User: A binder for this site has to cover exposed nonpolar side chains while accommodating the charged and polar groups among them. The target is a putative restriction endonuclease domain-containing protein from Planctomycetota, and the binder is a 63-residue minibinder.

Target sequence: MATAAASTWTAEQFGSRPDPGHPEELVRGRIVRMPPPNRRHGQVCGQSYFLIRQHVDEHDLGHVLSNDAGVITGRDPDTVRGADVAFYSYARLPRGPLPQSYGPEVPELVVEVRSPGDRWPDLLAKVTEYLNAGVVAVVVLDPDARSAQVYRVDQPPRILGPEEELTVPDLLGDFRVAVRRFFD

Starting binder: MEDRIDDPRFFDELNEVARKNLRKLQELDREGHLEDGKTKNELYEKLQRELDEVQERAEERAR

Predicted structure:
Amino acid sequence: MATAAASTWTAEQFGSRPDPGHPEELVRGRIVRMPPPNRRHGQVCGQSYFLIRQHVDEHDLGHVLSNDAGVITGRDPDTVRGADVAFYSYARLPRGPLPQSYGPEVPELVVEVRSPGDRWPDLLAKVTEYLNAGVVAVVVLDPDARSAQVYRVDQPPRILGPEEELTVPDLLGDFRVAVRRFFD
Amino acid sequence: MEDRIDDPRFFDELNEVARKNLRKLQELDREGHLEDGKTKNELYEKLQRELDEVQERAEERAR
Repeated sequence: MATAAASTWTAEQFGSRPDPGHPEELVRGRIVRMPPPNRRHGQVCGQSYFLIRQHVDEHDLGHVLSNDAGVITGRDPDTVRGADVAFYSYARLPRGPLPQSYGPEVPELVVEVRSPGDRWPDLLAKVTEYLNAGVVAVVVLDPDARSAQVYRVDQPPRILGPEEELTVPDLLGDFRVAVRRFFD
Repeated sequence: MEDRIDDPRFFDELNEVARKNLRKLQELDREGHLEDGKTKNELYEKLQRELDEVQERAEERAR
């Protein structure tokens, strides 16, 4: 027994719970209630999913997940984050139907859509978690600023205005979309 | 409000804190020093504190 983490919940225990009727994440062993998304957040998430999924399917690149599908970003204590959009290449997550459980696989790309009330310190802490867990790129879409910020290990973030194009060539090949299209 | 997107010092400081702490986390993980959940939890708490302090400084400047 332990002196160790103050963890009371594992990712497996968290994922096996009955639906609580509201959004939740697991953060270093503790269940945290998340605010329900507003309509603008849902609109931008849906548009982001559509643009990325269309390209990924066209080029047979991998899986694109939405609906806050959980990503395990840490263990002992466990953290499970609900990514707004996640892309897994077939190298990280094989073809076929996915299990009805969380898994150890980490997406190469995460898109997070900022809502009112999302403090930037909290967003940057989450971005750091994703990158430390092995996510290659995290894109933060800010509907208020109509901007995209692209975060990667060992680089300053790329900040893109609405008329600039989002590209992720190492992950999505020739995907090229003006940032404003995510907010249409 | 809590976040001032139009303060360039705010974002520069946030990004500096995040990158510094990420490098530290990855260095310790490569060396095998993050297998202790207590240590990992303490590093993420430190990251959160430093990010919160950046926001507090920006709010003080705006007042």

How do they fit together?

Expert: The structures and every change in binding are computed predictions, unconfirmed by measurement. The binder's first helix lays F10 and F11 against target W120, and L22 against target T128, L131, N132 and V153. Its second helix sets Y44, L47 and L51 along a target helix, while binder D52 pairs with target R119.

User: Does the F10I/F11S mutant bind less well than the starting design?

Expert: Yes, it is predicted to bind far less well. Both original rings rest on target W120, whereas neither isoleucine nor the small, polar serine keeps a steady contact. Uncovering the tryptophan probably contributes to the loss.

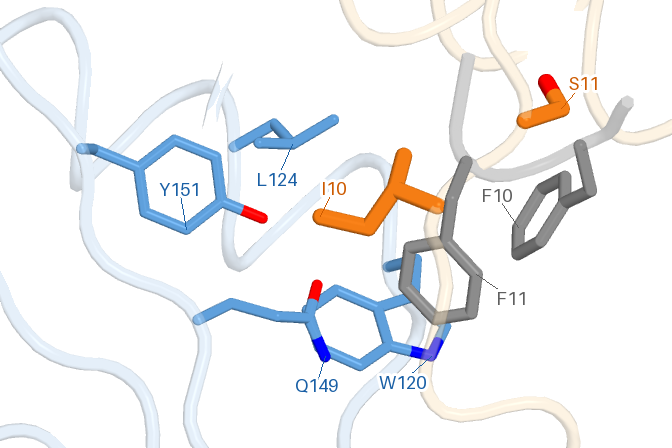
F10I/F11S near target W120, L124, Q149 and Y151, with old side chains in gray overlaid on the new pose, new ones in orange and target residues in blue. Throughout, dashed lines are the polar contacts of just the one model drawn; a bond that most other predictions lack is treated as absent in the text.

User: How does D7E/R19M/E35K change binding?

Expert: It boosts predicted binding and becomes the running best. Binder R19 lies against target Q155 and P156, while M19 moves to target V153 and D154, where its flexible, nonpolar chain may suit the valine. Binder positions 7 and 35 have no steady contact before or after, but their contribution cannot be excluded.

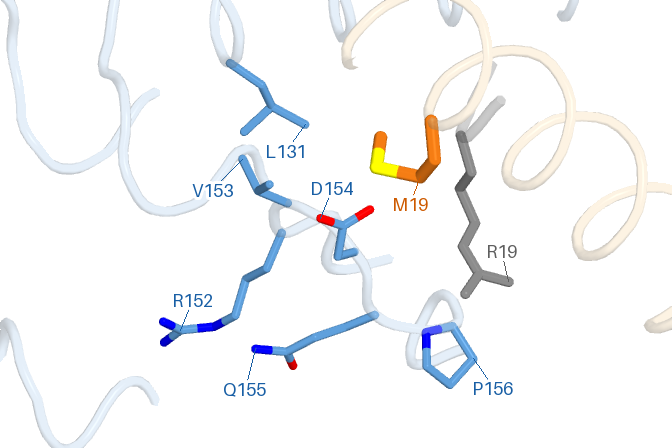
R19M beside target V153, D154, Q155 and P156.

User: Judge L22N/Q48L: does binding drop?

Expert: Yes, predicted binding drops. Binder N22 hydrogen-bonds to target N132 but gives up leucine's contacts with target L131 and V153. Binder L48 cannot keep glutamine's hydrogen bond to target D122 and only grazes target A125. Either trade could be costly.

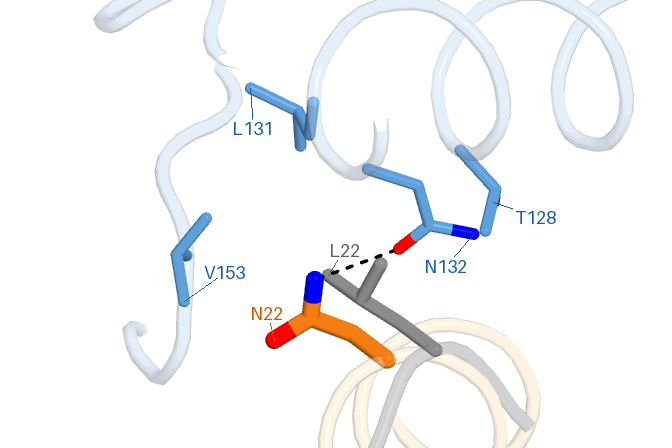
L22N among target T128, L131, N132 and V153.

User: Is F10M/Q48Y expected to enhance or reduce affinity?

Expert: It is expected to reduce it greatly. Methionine only brushes target W120, which phenylalanine covers. Tyrosine exchanges the hydrogen bond to target D122 for one to E129 and leans on target R28 and A125. These additions apparently fail to repay the losses.

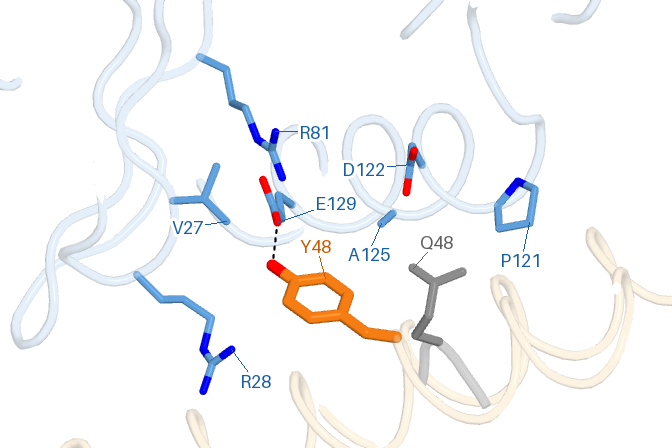
Q48Y with target R28, D122, A125 and E129.

User: Is E2Q/N41Y/L51T likely to make the binder stickier?

Expert: No, it is predicted to be far less sticky, and its placement is too uncertain to describe new contacts. In the running best, E2 forms a salt bridge with target R114, N41 hydrogen-bonds to target R28, and L51 nestles against target P121, L124 and A125. A short, polar threonine may serve that nonpolar patch poorly, though any of the three mutations could matter.

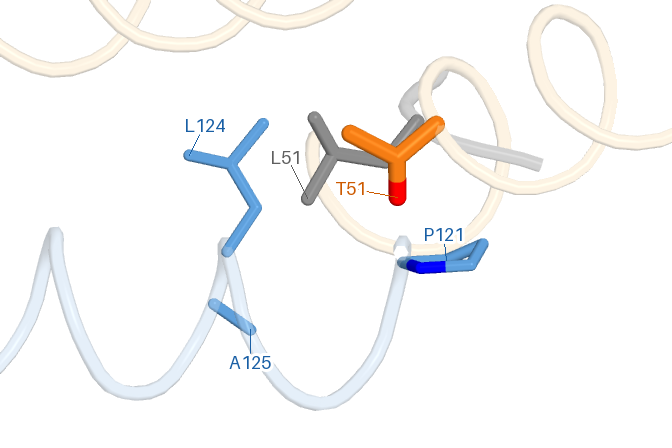
L51T facing target P121, L124 and A125.

User: Does D12N/M19L/K40E do anything to binding at all?

Expert: Yes, it sharply weakens predicted binding. Binder L19 loses methionine's hold on target V153, and binder N12 loses a faint contact with target P157. K40E reverses a charge and removes a hydrogen bond to the backbone of target R75, plausibly because glutamate cannot replace lysine as a donor.

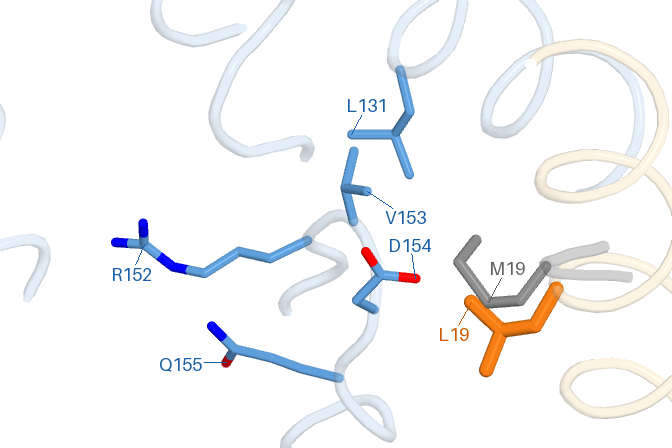
M19L near target V153, D154 and Q155.

User: Does F10L/L22H bind less well than the running best?

Expert: No, it is predicted to bind better, and both mutations are carried forward. Binder L10 still touches target W120, now joined by binder L14. Histidine gives up leucine's contact with target L131 but keeps V153 and hydrogen-bonds to N132. A polar ring may suit this border between nonpolar and polar surface, although this pair alone cannot assign the credit.

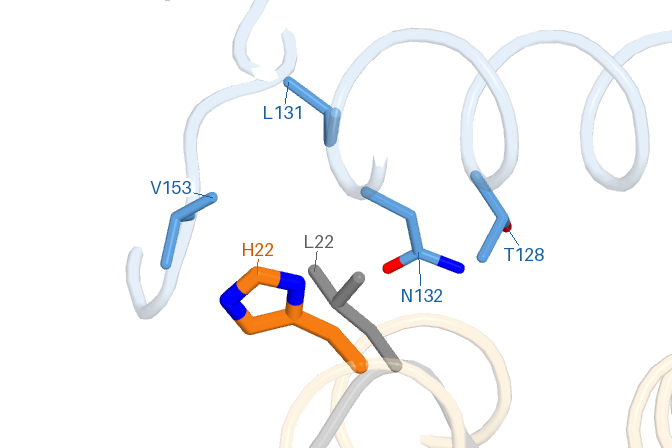
L22H beside target T128, L131, N132 and V153.

User: How does L10F/H22L/D52N change binding?

Expert: It erodes predicted binding. Binder F10 meets target W120 as leucine does. Binder L22 touches more of the target than histidine but loses the hydrogen bond to target N132. D52N reduces the salt bridge with target R119 to a hydrogen bond, so weaker polar pairing is a plausible cause.

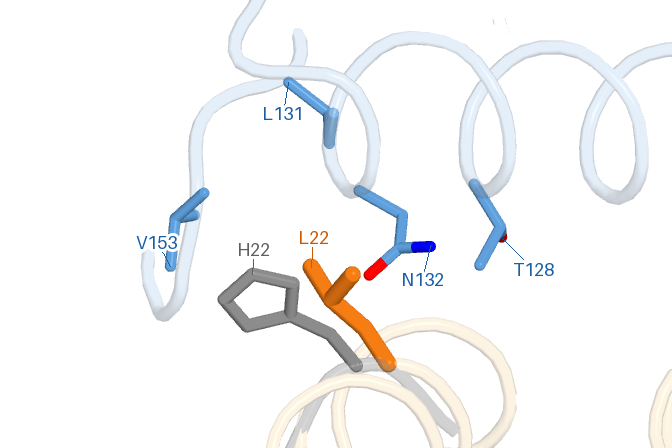
H22L against target T128, L131, N132 and V153.

User: Judge M1N/Y44T/L51W: does binding drop?

Expert: Yes, predicted binding drops steeply, and no reliable bound arrangement emerges. Binder M1 has no steady contact to lose, but Y44 lies against target R28 and E129 and hydrogen-bonds to target N132. Threonine probably cannot span that distance, while tryptophan may crowd the patch that binder L51 occupies.

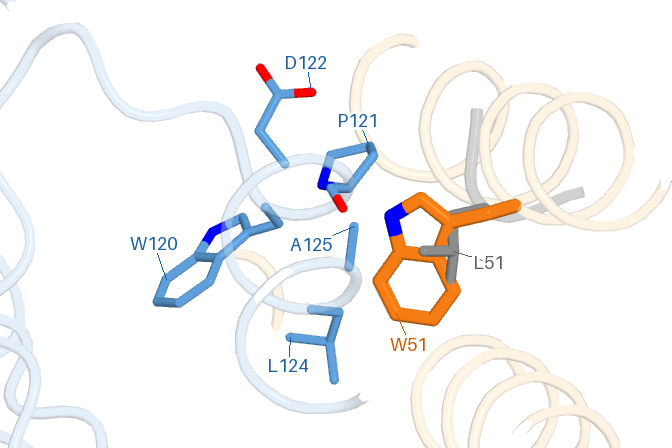
L51W overlaid on the running best's pose, near target P121, L124 and A125.

User: Is N41T/A58G expected to be affinity-enhancing or affinity-reducing?

Expert: It is expected to be strongly reducing. Local contacts do not explain this: binder position 41 skims target R28 and P77 either way, and binder position 58 has no steady partner. The binder shifts, however, and its L10 leaves target W120. Glycine may loosen the second helix.

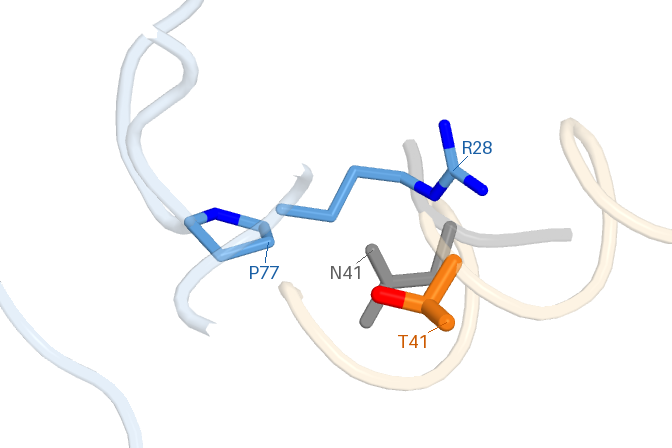
N41T beside target R28 and P77.

User: Is F11M/L25V/L47A likely to make the binder stickier?

Expert: No, it is modelled as less sticky. Binder M11 keeps target W120 but loses the ring's reach to target Q149 and I159. Binder V25 still meets target N132, while alanine falls short of target T128 and A125, which binder L47 covers. Less buried surface is a likely explanation.

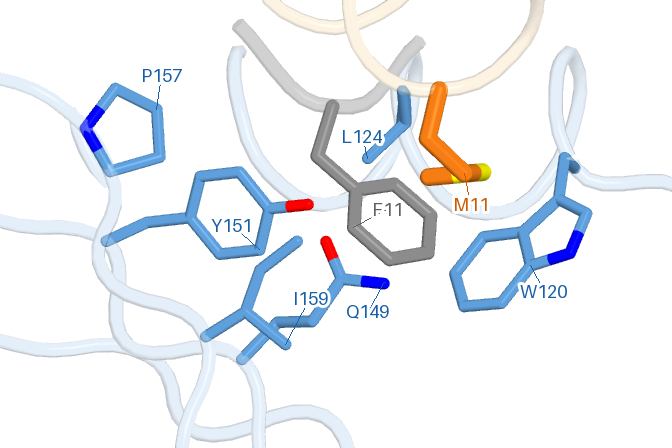
F11M among target W120, Q149 and I159.

User: Does H22N/N41I/Y44H affect binding at all?

Expert: Yes, it weakens computed binding. Binder I41 sits more firmly on target P77, and H44 hydrogen-bonds to target R28. However, target N132 loses its hydrogen bonds from binder positions 22 and 44, and from the unchanged N21. The shorter replacements seem unable to sustain that network.

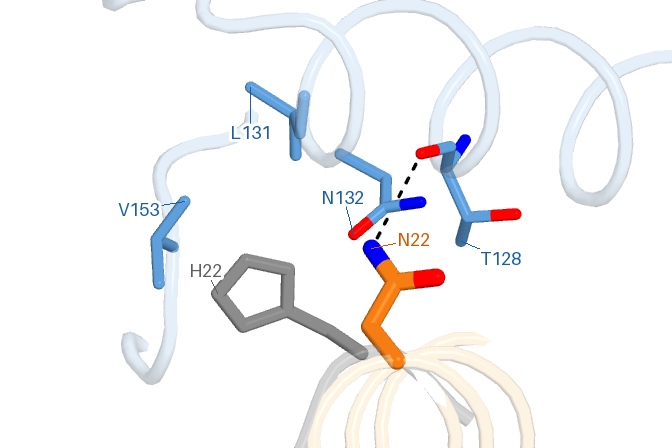
H22N near target T128, L131, N132 and V153.

User: Does E16A/N21G/H22L bind less well than the running best?

Expert: Yes, less well in the prediction. Binder position 16 has no steady contact either way. Glycine removes asparagine's contact with target T128, and neither G21 nor L22 of the binder keeps a hydrogen bond to target N132. Those losses, perhaps with a less stable helix, could account for it.

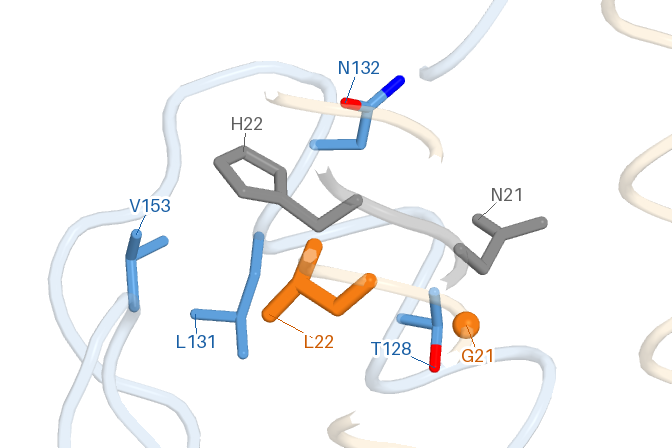
H22L and N21G with target T128, L131, N132 and V153.

User: How does H22L/D52N change binding?

Expert: It severely erodes predicted binding. Again the histidine's bond to target N132 and the salt bridge to target R119 disappear, and binder L10 also slips off target W120. The earlier mutant with L10F added suffers less, suggesting that phenylalanine holds the tryptophan better in this setting.

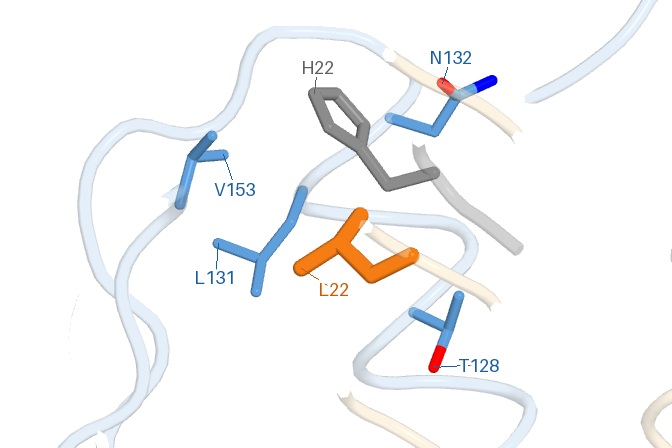
H22L facing target T128, L131, N132 and V153.

User: Judge H22L/K24I/Q55H: does binding drop?

Expert: Yes, modelled binding drops. Binder position 24 stays without a steady partner, and H55 rests on target P121 as glutamine does. Leucine again trades the hydrogen bond to target N132 for broader packing. Every mutant restoring it fares worse, which implicates H22L without isolating it.

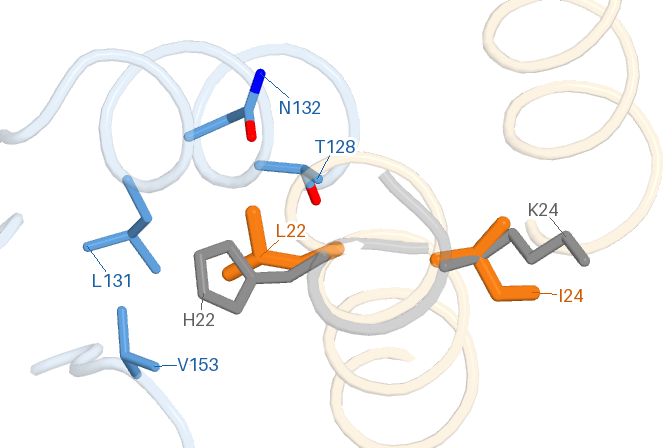
H22L and K24I, shown with target T128, L131, N132 and V153.

User: Is L10F/N41T expected to enhance or reduce affinity?

Expert: It is expected to do neither, so the running best stays. Binder F10 keeps the contact with target W120, and T41, like asparagine, only skims target R28 and P77. Unless these mutations offset each other, this points to L22H for the gain of F10L/L22H, and to A58G for the loss of N41T/A58G.

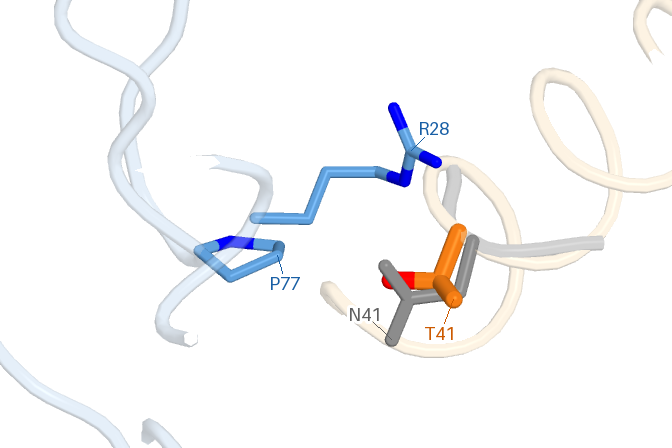
N41T near target R28 and P77.

User: Is L14Y/A18V/Y44M likely to make the binder stickier?

Expert: No, it is predicted to be much less sticky. Binder Y14 adds target P121 to leucine's contacts, but V18 only grazes target T128, where alanine fits closely. Binder M44 loses tyrosine's contact with target R28 and its bond to target N132. The binder shifts, pulling its L10 and F11 off target W120, perhaps because of the added bulk in the first helix.

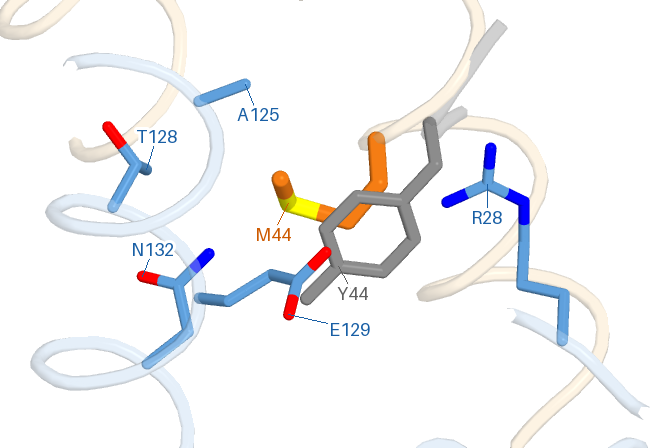
Y44M among target R28, T128, E129 and N132.

User: Which design comes out best overall?

Expert: It is the one carrying D7E/F10L/R19M/L22H/E35K, predicted to bind far better than the start, with a confidently modelled interface.

Final binder: MEDRIDEPRLFDELNEVAMKNHRKLQELDREGHLKDGKTKNELYEKLQRELDEVQERAEERAR

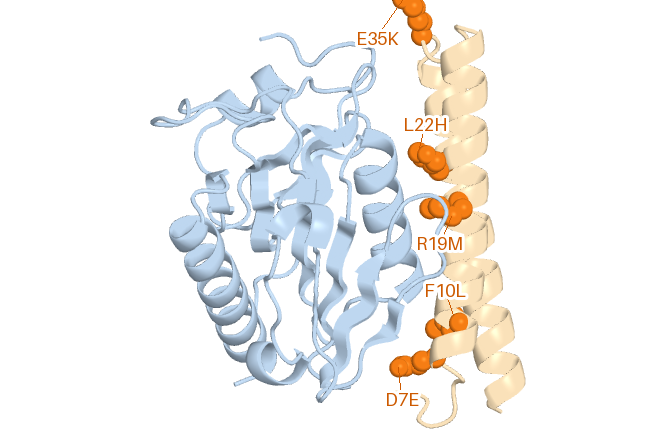
The final complex, with the target in pale blue, the binder in pale orange and side chains that differ from the start as orange spheres.

User: What does this target want from a binder?

Expert: The predictions favor nonpolar cover bordered by specific polar partners, though each position's role is inferred from mutations made in groups. On the binder's first helix, they favor leucine or phenylalanine at 10, together with F11 and L14, around target W120. A small residue at binder position 18 fits against target T128, and methionine at 19 reaches target V153. On the second helix, binder L47 and L51 cover the target helix from P121 to T128.

Among polar contacts, they favor binder N21, H22 and Y44 all hydrogen-bonding to target N132, with the two rings also supplying packing. Binder K40 bonds to the backbone of target R75, binder Q48 to target D122, and binder D52 pairs with target R119. Binder position 41 appears to accept asparagine or threonine.

The predictions disfavor shrinking the nonpolar anchors, adding bulk at binder positions 14, 18 or 51, removing those polar partners, and putting glycine into the helices. Extra contacts alone are no sign of improvement when they come at the cost of the cover on target W120 or the hydrogen bonds around target N132.